# Antibody mutations at the YbgC interface

The target is acyl-CoA thioester hydrolase YbgC from Planctomycetota.

Target sequence: MGLLHHANYLTFFEMGRTELFRAQGGNYRRMEELKLYFVVASIQVKFKRPARYDDLLTVETSIARESPAKLEHHYEIFRDGQLLCSADSVIACVDENGNVQRIPSDLANITGV

Starting antibody Fv, with heavy (HC) and light (LC) chains each numbered sequentially: VH: QVQLVQSGAEVKKPGSSVKVSCKASGYGSEYSPINWVRQAPGQGLEYLGIIFIYYGDTNYNEKFKGRVTITADKSTSTAYMELSSLRSEDTAVYYCARERFTINLEDKDSVVWGQGTMVTVSS VL: DVVMTQSPLSLPVTLGQPASISCRSSQSLTLGDDNTYLYWFQQRPGQSPRRLIYQASNRDSGVPDRFSGSGSGTDFTLKISRVEAEDVGVYYCMQNLQRPLTFGQGTKLEIK

The predicted pose of the binder on its target:
């Protein structure tokens, strides 16, 4: 086959937002200590061109909106500068019962220069 | 590849307003937030605020409350910073900067700055 | 606001020698064991600022390994192991723990 299955893009998006959170000083262990979790509330993907499993892909991730309990990300995946797909996600902060909670202020500094 | 191109230098009288533009290039650029920072001649850097271009949400440094307004036009991926009631102390280079995270083995570019816009306030 | 204080404000250095810049914050920038919201920027003459160090000690992409950051809590240091001619400029620390983002006054590095 050689073509990349569409579900694999979700893994690439997760890698992008996870690395962005970590690079901005996010702390998943601290979240777990507070019994708070980031969950995908929604994700929408627009496929432009197929990719192959051997392709070298670049994932670009931005925080498109920041709110007290949610992060919204925009993603683009490229091969040699050519756009393969774009996506948008809504990530919510929830407690162990699934109720939406505010992101702790000491963990909310994920945008800057 | 993302670039930030700012509008040209301006000379203003005290009491007037200035509006500086910052155009972001590249696919998806309307989804990246734009920060604004200024630098008075011979002085350090001072943060003004941020806009999330796509949705228009803003957050301002309270020091400039009531004088700074940051807006955006998502159709052109352009952010604007307007500073009103100008004083001589507002003479500075105004910069925009954006954050975008890229993952691959060879390139991780997370912050890009515009070239700066000199605003001179003279009586 | 978190106050960032740099020393020295002027740093003349001989080519090939080490340089050290200190930054102190008015409150701790470290959360728990892992994260320190301290950043270093370089501004060469006539240029826009460039990020060198994020989270106190991590070099940004394309930053030479002669640059290193260290410190935690309220005390931080940027070191250049062997100063090159291209290192001339002003260096700023910045905190991103608490809005508004605030910068130190800058340290002007010059070649003797």

All structures and outcomes here are computed from models of the binding interface, not measured.

## The target's strands and flanking loops

Step 1. What happens with HC D57W in CDR2 and LC N35Q in CDR1?

Prediction: The variant is expected to be a much weaker binder than the start. HC D57 forms a salt bridge with target R65, and LC N35 hydrogen-bonds to the backbone of target G25. Tryptophan cannot replace that charge pairing, but the variant cannot be placed reliably on the target, so the cause is uncertain.

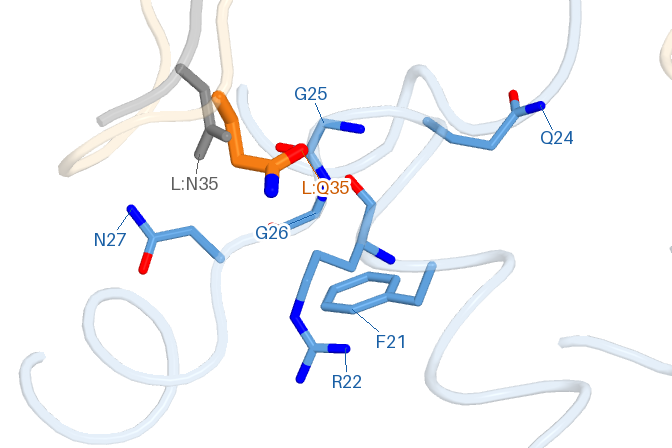
LC N35Q, laid onto the earlier pose, with the old side chain gray, the new one orange and target residues including Q24, G25 and N27 blue. The close-ups each come from a single predicted structure, whose polar contacts are dashed; the text follows the consensus of the predictions, so the two can differ.

Step 2. How do HC S32H and LC Y37F, each in CDR1, compare with the start?

Prediction: A much stronger binder is expected, and it becomes the best design so far. HC S32 hydrogen-bonds to target S62, whereas histidine rests against S62 and bonds to target E60. LC F37 still lies against target G25, without tyrosine's hydrogen bond. HC Y31 gains a backbone bond to target S62, and HC R98 pairs with E60 as HC R100 loses its salt bridges. Histidine's longer reach may suit this strand, though neither mutation is tested alone.

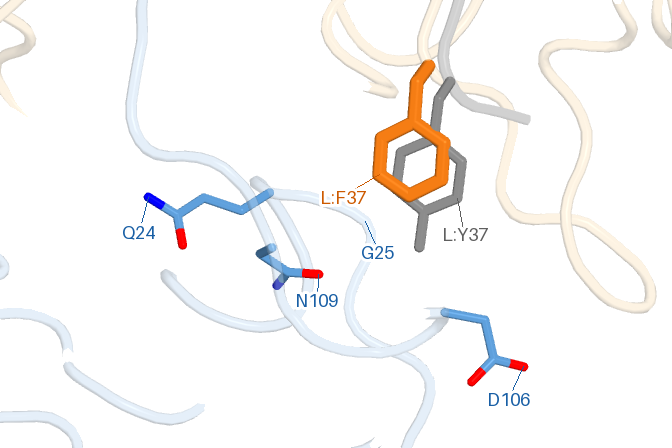
LC Y37F with target Q24, G25, D106 and N109.

Step 3. What follows from HC N104T in CDR3 and LC L31K in CDR1?

Prediction: This is expected to be a much weaker binder than the best design so far. Threonine hydrogen-bonds to target T58 but loses asparagine's bond to the target L57 backbone. Lysine, like leucine, touches target D106, and forms no salt bridge. These modest shifts do not explain so large a drop.

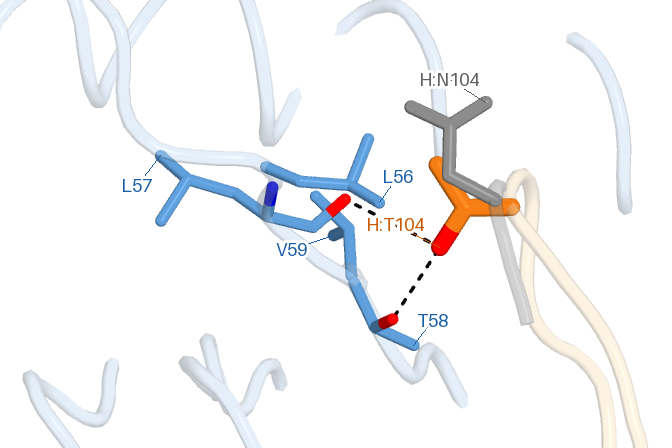
HC N104T with target L56 through V59.

Step 4. What is the effect of HC P33L in CDR1 and HC F52Y in CDR2?

Prediction: The pair is expected to give a much weaker binder. HC P33 grazes target I63 and T111, while HC F52 sits against target A64, E66 and T111. Larger side chains may crowd this patch, or losing proline may loosen the loop, but the modelled complex is too uncertain to tell.

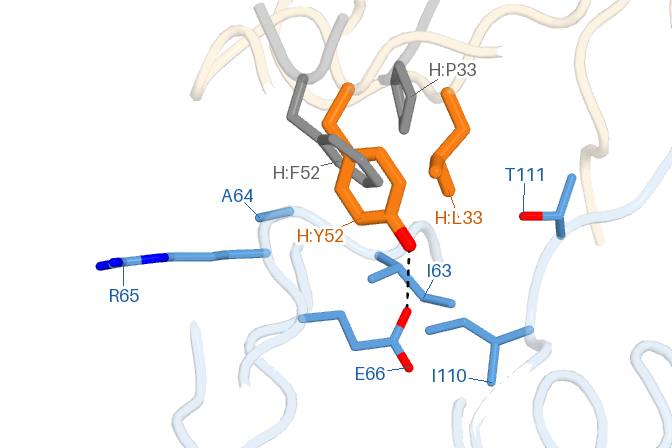
HC P33L and F52Y with target I63 through E66, I110 and T111.

Step 5. How does the design fare with HC H32R and, in CDR3, LC R99H?

Prediction: It is expected to be a weaker binder. HC R32 replaces histidine's hydrogen bond with salt bridges to target E60 and E76. However, LC H99 gives up arginine's salt bridge to target E66 and contact with target I110, and HC Y31 loses its bond to target S62. New charge pairs in one place need not offset losses in another.

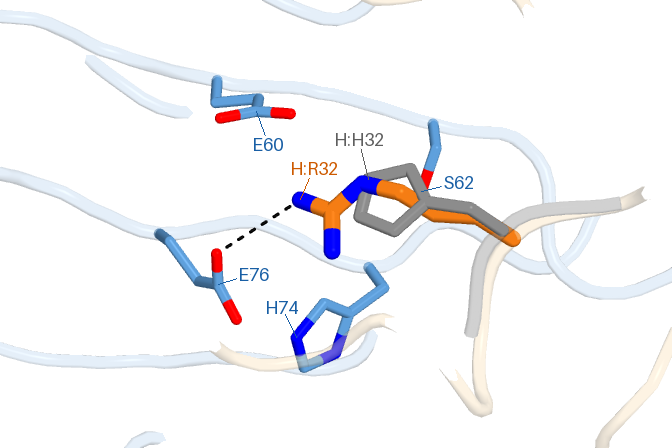
HC H32R with target E60, S62, H74 and E76.

Step 6. What do HC D57S and, in CDR1, LC D33M do?

Prediction: A much weaker binder is the expected result. HC D57 pairs with target R65, and LC D33 with target R29. Serine makes no lasting contact, and methionine only brushes target N27. Together with step 1, this suggests that the target's arginines favor acidic partners, although neither aspartate's share is isolated.

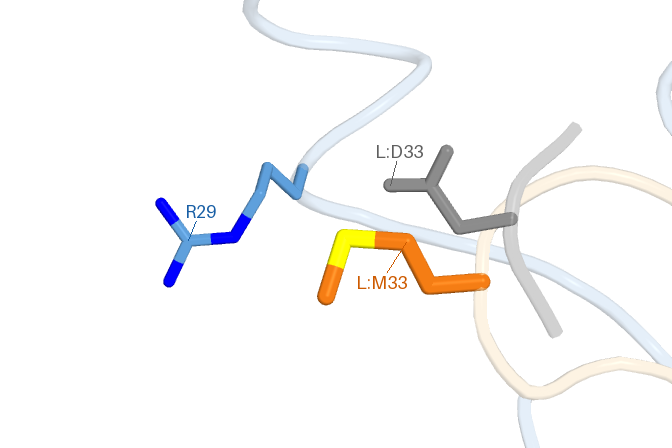
LC D33M with target R29.

## The target's helix, tail and strand edge

Step 7. What comes of LC Y39W in CDR1 and LC Q55W in CDR2?

Prediction: These mutations are expected to make a much weaker binder. Both original residues only skim the target. LC W39 bonds to the backbone of target V113, while LC W55 bonds to that of target A23 and covers A23 through G25. Meanwhile, LC Y54 loses target A23 and LC N96 loses target I110. The bulky rings may win their contacts by displacing their neighbors.

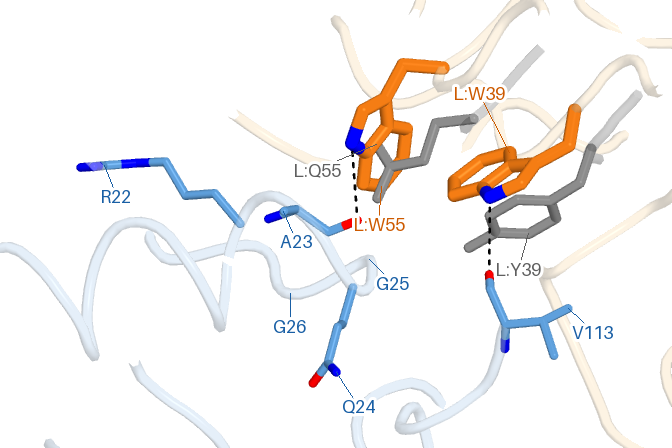
LC Y39W and Q55W with target R22 through G26 and V113.

Step 8. How do HC T102V and HC N104Y, both in CDR3, affect the design?

Prediction: It is expected to become a much weaker binder. Valine, similar in shape to threonine, keeps the contacts with target T58 and E60. Tyrosine loses asparagine's hydrogen bonds to target L57 and T58 and hardly engages either. A large ring may fit this strand edge poorly, though valine's lack of a hydroxyl could also matter.

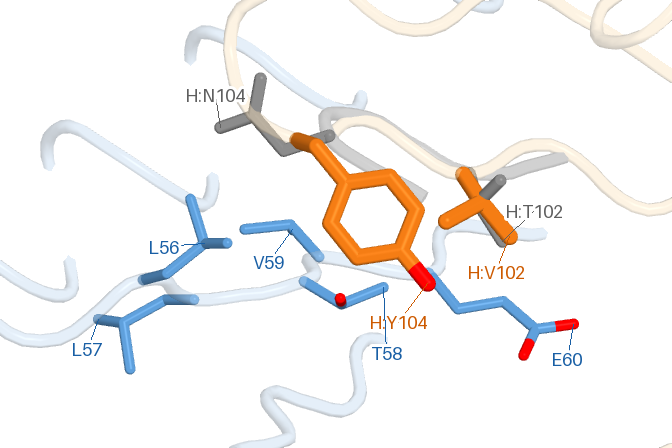
HC T102V and N104Y with target L56 through E60.

Step 9. What happens with HC E99Y and LC N96I, each in CDR3?

Prediction: The expectation is a weaker binder. Where glutamate makes only glancing contact, tyrosine settles against target L20, Q24, G112 and V113. Isoleucine, however, cannot keep asparagine's hydrogen bond to the target I110 backbone, and HC H32 loses its bond to target E60. These losses may outweigh the added packing.

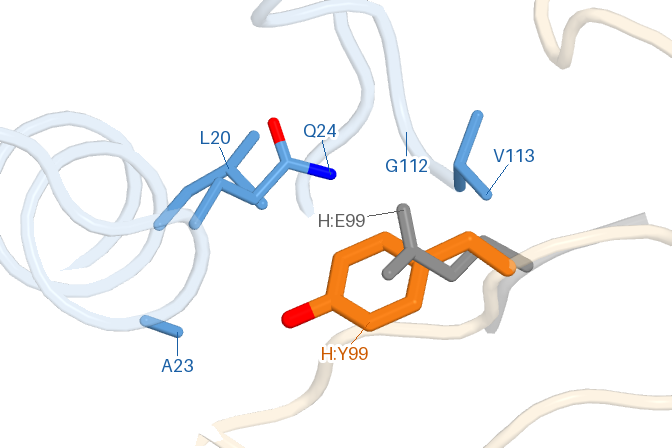
HC E99Y with target L20, Q24, G112 and V113.

Step 10. What results from HC Y31L and HC N35S in CDR1?

Prediction: This variant is expected to be a much weaker binder. Leucine retains target H74 but loses tyrosine's contact with target A64 and the backbone bond to target S62. Serine still bonds to target G112 but no longer reaches target V113. The smaller side chains may let the loop shift, since HC Y27 and G28 also lose contacts while HC S29 meets target E60.

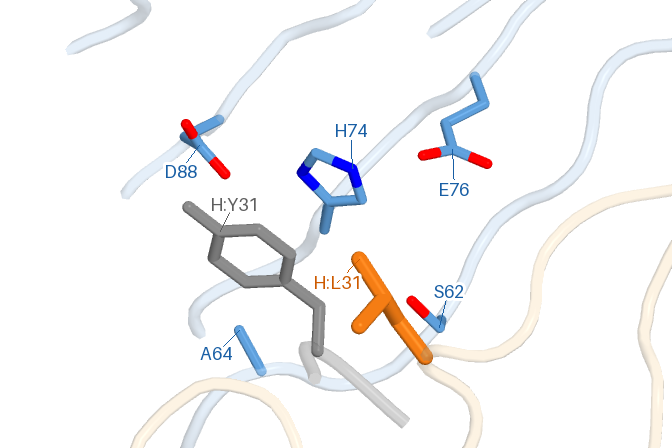
HC Y31L with target S62, A64 and H74.

## HC CDR3 and the surrounding loops

Step 11. How does HC N104T fare alongside LC L31N?

Prediction: The combination is expected to be a weaker binder. Threonine touches target T58 without asparagine's hydrogen bonds, and LC N31 loses leucine's contact with target D106. As in step 3, replacing LC L31 may be costly, but the shared HC mutation prevents a clean assignment.

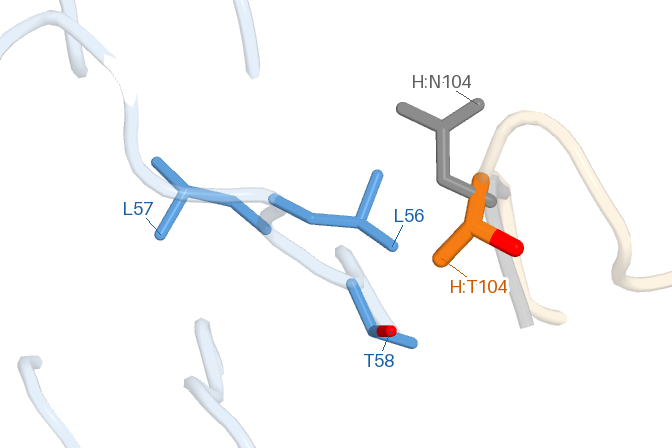
HC N104T with target L56, L57 and T58.

Step 12. What does HC D109Y in CDR3 do?

Prediction: It is expected to yield a stronger binder, now the best design so far. Aspartate has no stable target contact, whereas tyrosine lies against target A23. HC E99 also engages target Q24, G112 and V113, although LC packing against target I110 recedes. This mutation alone earns the credit, plausibly because its ring covers a small nonpolar spot on the helix.

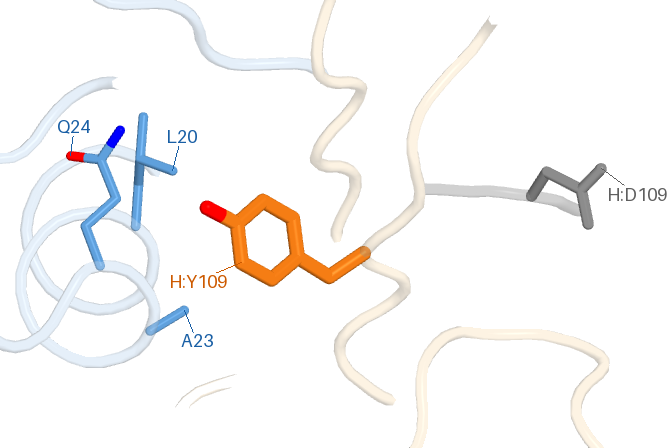
HC D109Y, with the old binder laid onto the new pose, beside target L20, A23 and Q24.

Step 13. What follows from HC N104T and HC D107P in CDR3?

Prediction: A stronger binder is expected, and this becomes the best design so far. Threonine touches target L56 and hydrogen-bonds to target T58, just as asparagine does after step 12. HC D107 sits close to the likewise negative target E19, which neutral proline only grazes. Relief of repulsion is the likeliest explanation, though HC D107P is not tested alone. Threonine's apparent tolerance here also points toward LC L31 in steps 3 and 11.

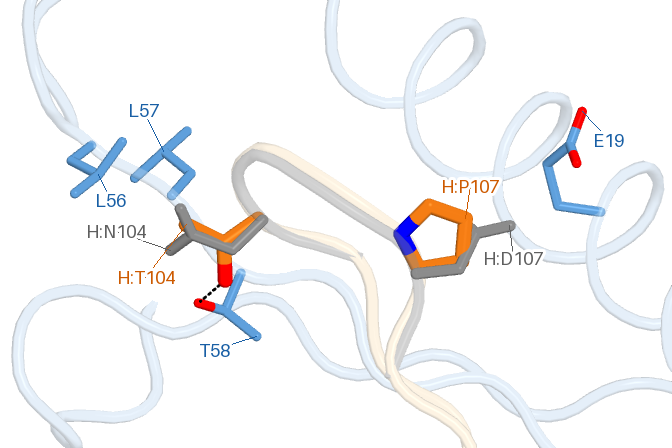
HC N104T and D107P with target E19 and L56 through T58.

Step 14. What is the effect of HC Y27K in CDR1 and HC Y55P in CDR2?

Prediction: The variant is expected to be about as strong a binder, and is not carried forward. Lysine loses tyrosine's contacts with target F78 and L83. Proline keeps target R65 but loses target A64 and the hydrogen bond to target E72. The contacts do not explain why these losses cost so little.

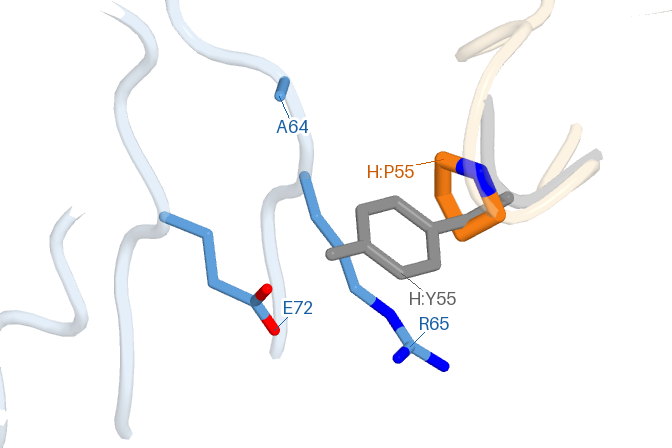
HC Y55P with target A64, R65 and E72.

Step 15. How does HC T104I compare with the best design so far?

Prediction: It is expected to be a weaker binder, so threonine stays. Isoleucine lies against target L56 and T58 but lacks the hydroxyl that bonds to T58. Both side chains are beta-branched, so this single mutation suggests that the hydrogen bond matters more than extra nonpolar bulk.

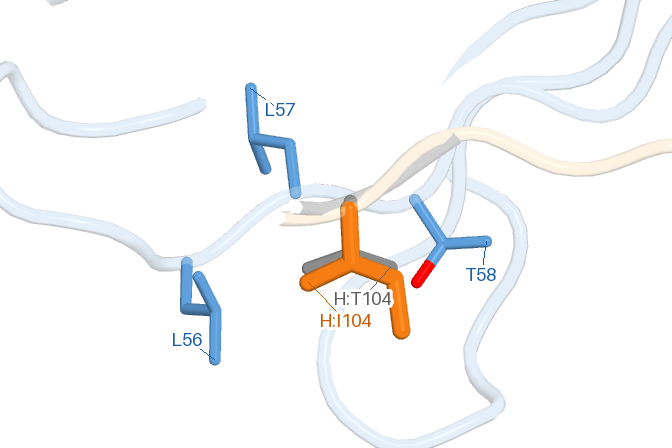
HC T104I with target L56, L57 and T58.

## The whole interface

The best design overall comes from step 13 and carries HC S32H, N104T, D107P and D109Y with LC Y37F. It is expected to be a much stronger binder than the start, and its interface is modelled with confidence.

Final sequence: VH: QVQLVQSGAEVKKPGSSVKVSCKASGYGSEYHPINWVRQAPGQGLEYLGIIFIYYGDTNYNEKFKGRVTITADKSTSTAYMELSSLRSEDTAVYYCARERFTITLEPKYSVVWGQGTMVTVSS VL: DVVMTQSPLSLPVTLGQPASISCRSSQSLTLGDDNTFLYWFQQRPGQSPRRLIYQASNRDSGVPDRFSGSGSGTDFTLKISRVEAEDVGVYYCMQNLQRPLTFGQGTKLEIK

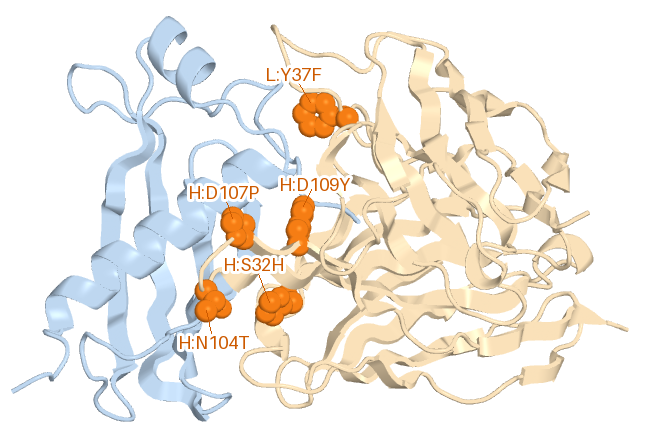
The final complex, with the target pale blue, the binder pale orange and side chains that differ from the start as orange spheres.

In the models, HC CDR3 carries the center of the interface. HC F101 and I103, never varied here, make backbone bonds to target T61 and V59 and lay nonpolar side chains against the helix. Around them, the predictions favor an aromatic ring at HC 109, a small hydrogen-bonding residue at HC 104 and, less certainly, a neutral one at HC 107.

From paired mutations, the predictions favor HC H32 with LC F37, acids at HC 57 and LC 33 facing the target's arginines, and arginine at LC 99 facing target E66. They also favor keeping HC Y31, P33 and F52, LC L31, and the amides of HC N35 and LC N96 along the target's tail. They disfavor an acid beside target E19, tryptophans together at LC 39 and 55, and extra packing bought at the cost of established polar contacts.